Engineer: The target is an XRE family transcriptional regulator from Alphaproteobacteria: MGLAVIFGRNVRKRRVSKGITLEALAHDVGLSYSYVGELERGRRNPTLKVIEQIARALEVDALALLQAEVSQSQ

The starting nanobody, numbered sequentially along its chain, is: QLQLVESGGGLVQAGGSMRLSCAASGFSTNTPMGWHRQAPGKQRELVAKIFGGWTRYDDSVKGRFTISRDNTKNTVYLQMNSLKVEDTAVYYCAAYLDGDIMQIPYWGQGTQVTVSS

Predicted complex (target, then binder):
């Protein structure tokens, strides 16, 4: 599984768990709605800066968003 | 025809309150909006953002400033309470349009807020 897919899936999971809409996340980080949507689907290749901005908005370590899926109890 | 018109600025004593308004002509009520400010010799900085029910504030204004909007008037407000001299700046309304990757701000002309001690 490619890193873009891993990141996109982790972003979606964290965002949904926090109850944040896709549009609110996009606005928070200053990205277009369609770009963040494609990013969550693993169809975009974000810069390191974008990764850090999203991690900050989601209140999670950026490196955690880049890790392959582990067993979930949540 | 896109236009953002800020109003409500002026002179206020420290500890006082003021409400800024931004009339957004030609923008959808779904357009994300925000307020920024620029003190002389400093970079323009984010104050608050709003989209739907979601808001975000710069740490320097949390608990003192409130952003809100009235979709029937297509107007965004910034209620500023407990004002400090450090809040002195030109305040700019922004509408955020989607580019390919980034949101792109469309700026109003600004309104001066001066907080005297």
């Amino acid at each position: 599984m490619g890193l873009a897919v891993i990141f996109g899936r982790n972003v979606r999971k964290r965002r949904v768990s926090k109850g944040i809409t896709l549009e609110a996340l996009a606005h928070d980080v200053g990205l277009s709605y369609s770009y963040v949507g494609e990013l969550e689907r693993g169809r975009r290749n974000p810069t390191l800066k974008v990764i850090e901005q999203i991690a900050r908005a989601l209140e999670v370590d950026a490196l955690a968003l880049l890790q392959a899926e582990v067993s979930q109890s949540q | 025809q896109l236009q953002l018109v800020e109003s409500g600025g002026g002179l206020v004593q420290a500890g006082g309150s003021m409400r800024l308004s931004c009339a957004a002509s030609g923008f959808s009520t779904n357009t994300p909006m925000g307020w920024h400010r620029q003190a002389p010799g400093k970079q323009r900085e984010l104050v608050a953002k709003i989209f739907g029910g979601w808001t975000r504030y710069d740490d320097s204004v949390k608990g003192r400033f409130t952003i809100s909007r009235d979709n029937t008037k297509n107007t965004v407000y910034l209620q500023m309470n407990s004002l400090k001299v450090e809040d002195t700046a030109v305040y700019y309304c922004a509408a955020y349009l989607d580019g390919d990757i980034m949101q792109i701000p469309y700026w109003g002309q600004g309104t001066q807020v001066t907080v005297s001690s």

Analyst: All structures and binding outcomes here are computer predictions, not measurements.

Engineer: What does P32T do in the binder's CDR1?

Analyst: It is predicted to be deleterious. Proline rests against target H27. Threonine keeps that contact and adds a hydrogen bond, but binder K49 and Y96 stop packing against the histidine, which may outweigh the gain.

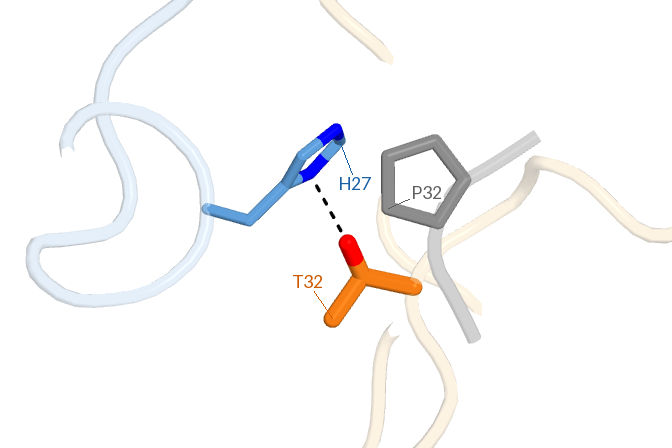
P32T beside target H27, with the old side chain gray, the new one orange and target residues blue. The close-ups each come from a single predicted structure, whose polar contacts are dashed; the text counts only contacts that most of the models share.

Engineer: And R56K, in CDR2?

Analyst: It is predicted to bind better and becomes the working design. Lysine preserves arginine's salt bridge to target D28, while also lying against that residue and hydrogen bonding to its backbone. The slimmer charged tip may fit more closely.

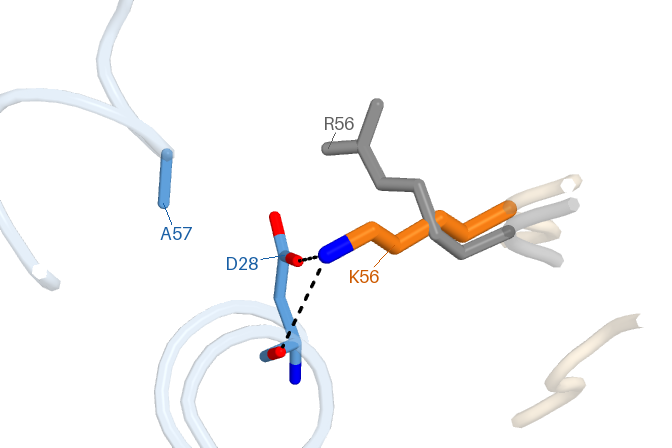
R56K with target D28 and A57.

Engineer: What about W54S in the same loop?

Analyst: That is predicted to destabilize the complex. Tryptophan covers A24, H27 and D28 on a target helix, whereas serine makes no lasting contact. The backbone hydrogen bonds from binder M33 and I50 to target H27 also disappear, suggesting that the large ring helps seat its neighbours.

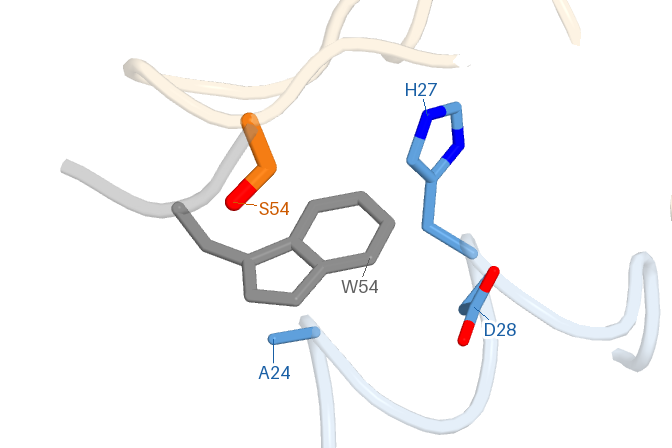
W54S with target A24, H27 and D28.

Engineer: How does M102Y fare in CDR3?

Analyst: It is predicted to be beneficial and joins R56K in the working design. Methionine only grazes the target loop from G30 to S32. Tyrosine settles against target L31, plausibly because its ring offers a broader, firmer surface.

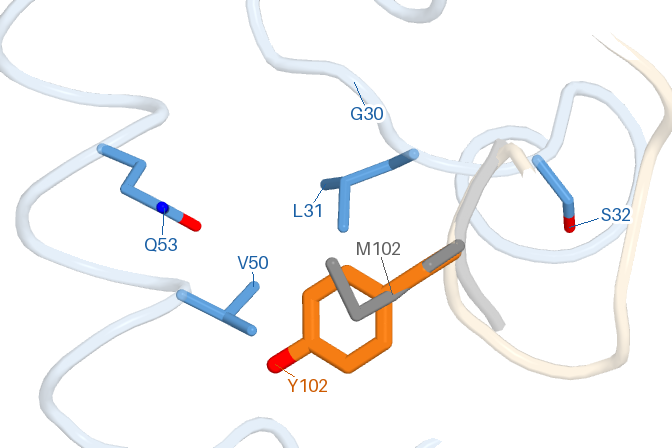
M102Y with target G30, L31, S32, V50 and Q53.

Engineer: What happens with I50H in CDR2?

Analyst: The design is predicted to bind worse. Either side chain has only marginal contact with target H27, so the contacts don't explain the result.

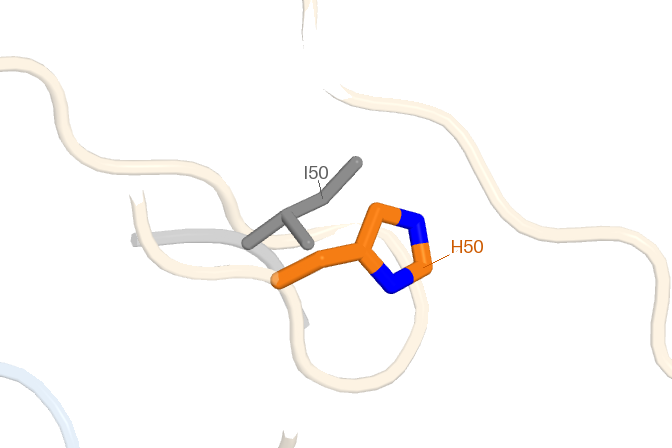
I50H in the binder.

Engineer: And G99S in CDR3?

Analyst: The edit is predicted to be deleterious. A glancing contact with target S32 becomes a hydrogen bond through the binder's backbone, which doesn't account for a loss. The loop may favor glycine's conformational freedom.

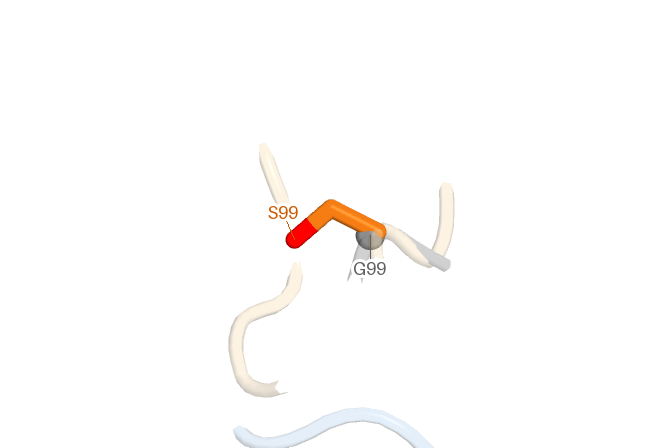
G99S in the binder.

Engineer: What about D100G next door?

Analyst: It is predicted to bind worse. Glycine keeps the backbone hydrogen bond to target S32 but gives up the salt bridge to target R44, and binder D98 loses its bond to the backbone of target Y33. Lost charge or a looser loop could be responsible.

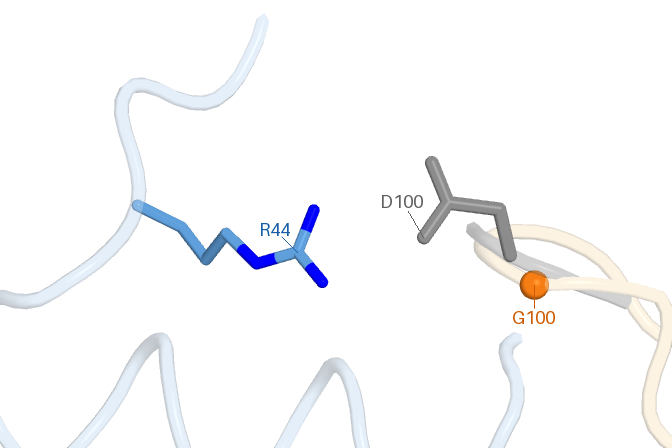
D100G with target R44.

Engineer: How does F51L+D100P do, spanning CDR2 and CDR3?

Analyst: The pair is predicted to stabilize the complex, and both edits enter the working design. Phenylalanine leans on target E23, while leucine reaches H27 too, and binder Q103 gains packing against that histidine. Proline gives up aspartate's bonds and only brushes target S32, Y35 and R44. It may stiffen the loop, but this design can't separate the two contributions.

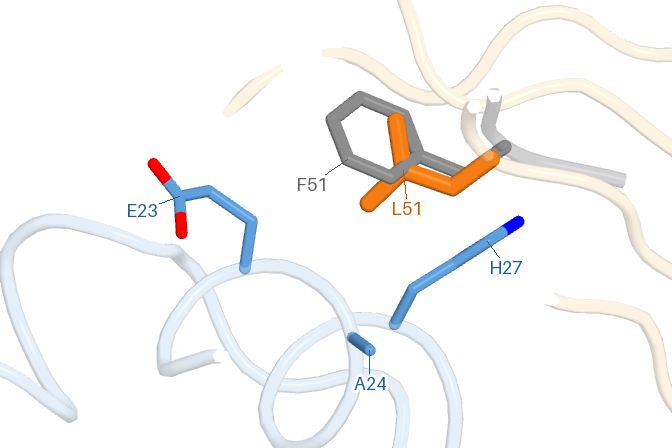
F51L with target E23, A24 and H27.

Engineer: And K49Q+D98V, in those same loops?

Analyst: That design is predicted to bind far worse. Both positions keep their packing but lose hydrogen bonds to the target backbone, K49 at H27 and D98 at Y33. Binder M33 and I50 also lose their bonds to target H27, as does K56 to the backbone of target D28, though binder P100 gains one to target S32. The polar network probably matters, but neither edit can be blamed alone.

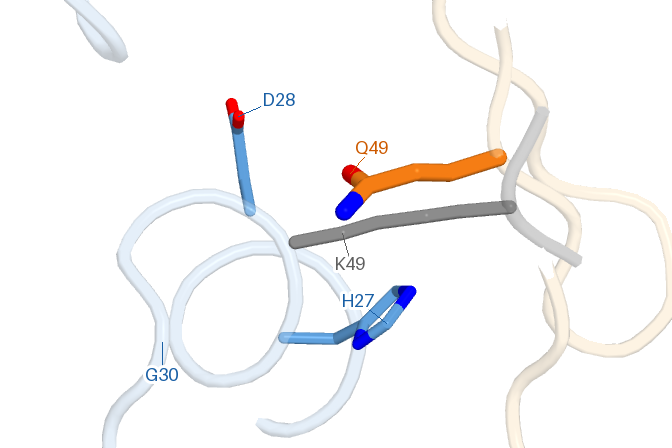
K49Q with target H27, D28 and G30.

Engineer: What does L51G do?

Analyst: It is predicted to be strongly deleterious. Leucine's packing against target E23 and H27 shrinks to a faint touch on E23. Binder G52 and W54 form hydrogen bonds to that glutamate, but W54 leaves target D28, and binder M33 and I50 lose their bonds to target H27. The loop seems to rearrange around the gap.

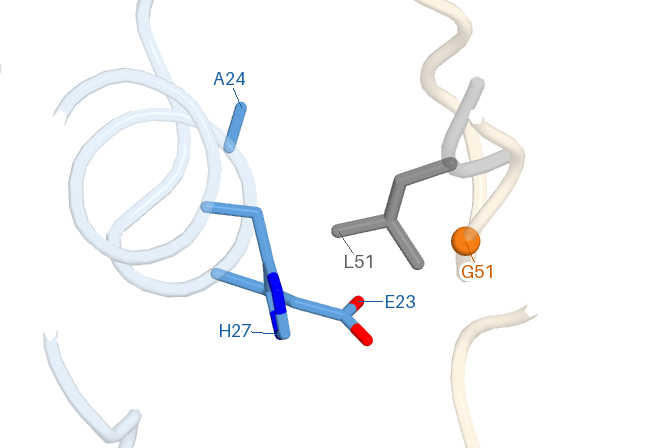
L51G with target E23, A24 and H27.

Engineer: What about W54Q+D98M?

Analyst: Together they are predicted to destabilize the complex greatly. Glutamine abandons tryptophan's broad footprint and scarcely reaches target A24. Methionine lies against target S32 and Y33 but lacks aspartate's hydrogen bond. Binder M33, I50 and Q103 lose their bonds to target H27, with Q103 picking up target L31 instead. Either edit could contribute.

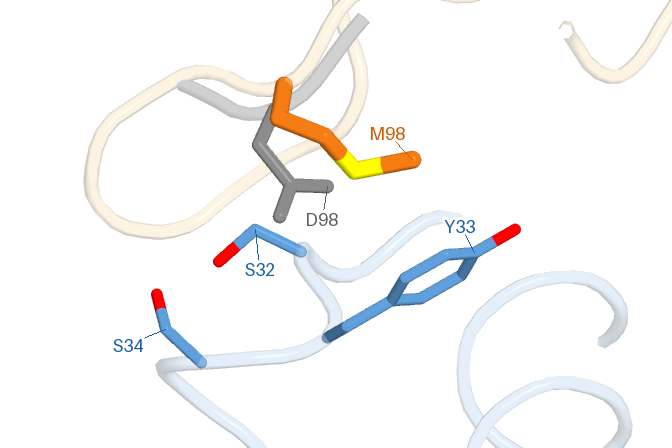
D98M with target S32, Y33 and S34.

Engineer: And W54N?

Analyst: It is predicted to bind far worse. Asparagine only skims target A24, and target H27 loses its bonds to binder M33 and I50 and its packing with binder Q103. A small polar side chain apparently can't cover the helix as tryptophan does.

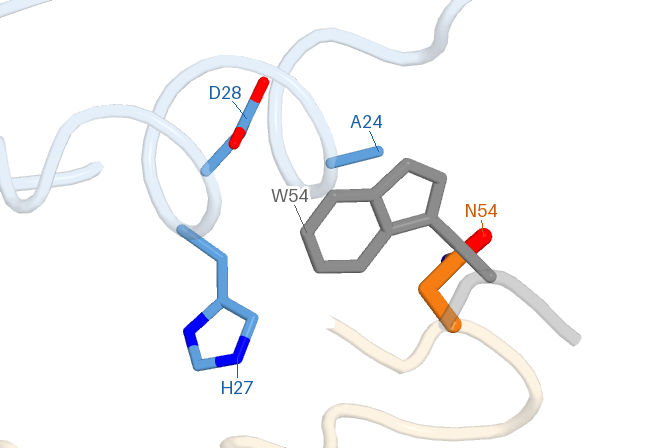
W54N with target A24, H27 and D28.

Engineer: How does W54Y+Q103S fare?

Analyst: The pair is predicted to be strongly deleterious. Tyrosine stays against target H27 and D28 and hydrogen bonds to D28, but leaves A24. In CDR3, serine keeps the backbone pairing with target G30 and bonds to it through its side chain too, yet loses glutamine's hold on target H27. The binder shifts on the target, and its M33 bond to that histidine goes.

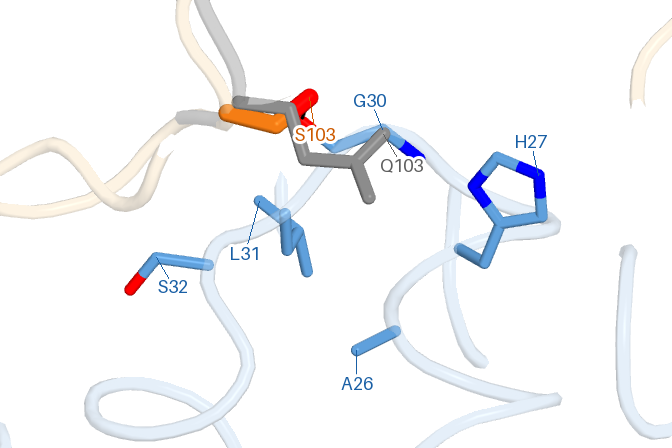
Q103S with target A26, H27, G30, L31 and S32.

Engineer: What does W54Y do alone?

Analyst: It too is predicted to bind far worse, even with binder Q103 retained. Tyrosine meets target A24, H27 and D28 as tryptophan does, and adds a bond to D28. However, target H27 loses its bond to binder M33 and its packing with Q103. Tryptophan's particular size and shape seem to matter beyond being aromatic.

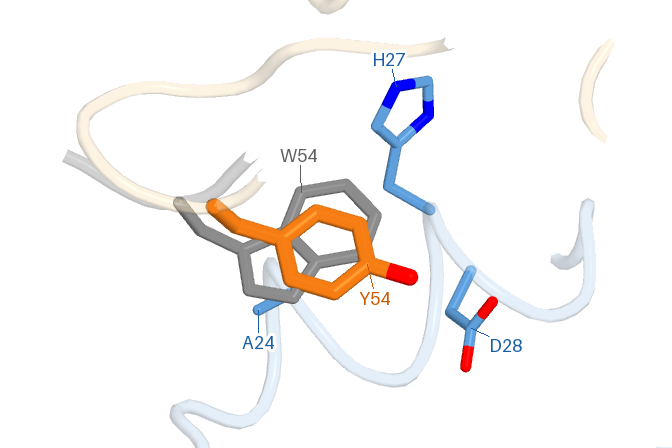
W54Y with target A24, H27 and D28.

Engineer: What happens with L51H?

Analyst: It is predicted to destabilize the complex greatly. Histidine touches target E23 and H27 as leucine does, while binder Q103 trades packing on target H27 for L31. Those changes hardly explain so large a loss, though a flat, polar ring may suit the site poorly.

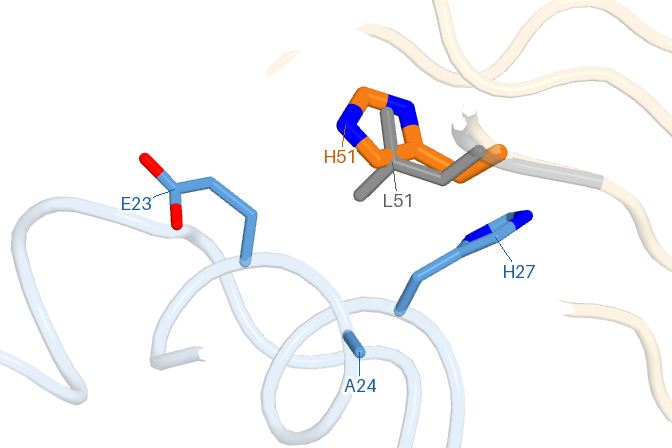
L51H with target E23, A24 and H27.

Engineer: And L51F, restoring the starting residue?

Analyst: The reversal is predicted to be deleterious. Both side chains contact target E23 and H27, so the difference may lie in leucine's branched shape. This isolates a predicted benefit for leucine when binder P100 is present, but leaves proline's own effect unresolved.

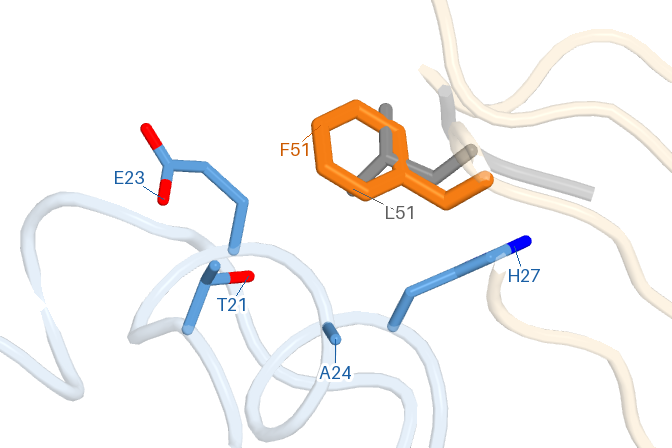
L51F with target T21, E23, A24 and H27.

Engineer: What about M33T in CDR1?

Analyst: It is predicted to be neutral, and the working design keeps methionine. The hydrogen bond to target H27 survives, presumably because it uses the binder's backbone. Binder Q103 stops packing against that histidine at no evident cost.

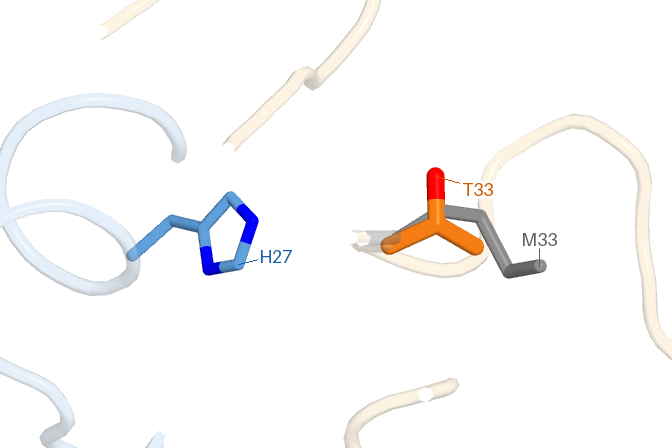
M33T with target H27.

Engineer: Which design comes out best overall?

Analyst: The one carrying F51L+R56K+D100P+M102Y is predicted to bind far better than the start, with a confidently modelled interface: QLQLVESGGGLVQAGGSMRLSCAASGFSTNTPMGWHRQAPGKQRELVAKILGGWTKYDDSVKGRFTISRDNTKNTVYLQMNSLKVEDTAVYYCAAYLDGPIYQIPYWGQGTQVTVSS

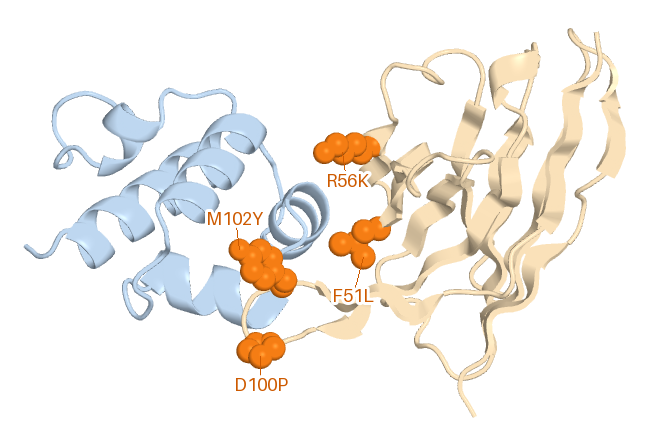
The whole final complex, with the target pale blue, the binder pale orange and side chains that differ from the start as orange spheres.

Engineer: What does this target want from a binder?

Analyst: The predictions favor surrounding target H27 and covering its helix. On the binder, that means tryptophan at 54, a branched nonpolar leucine at 51 and lysine at 56 to pair with target D28. Binder P32, K49, Y96 and Q103 close around the histidine, supported by backbone bonds from M33 and I50.

Along the adjoining target loop, they favor backbone pairing of binder I101 and Q103 with target S32 and G30, plus tyrosine at 102 against target L31. Hydrogen-bonding side chains at binder 49, 98 and 103 look worth keeping, although those positions change only in paired edits.

They disfavor smaller replacements for binder W54, glycine or aromatic rings at 51, and P32T, I50H, G99S and D100G. An added hydrogen bond is no assurance of better predicted binding, especially when the contacts around target H27 loosen.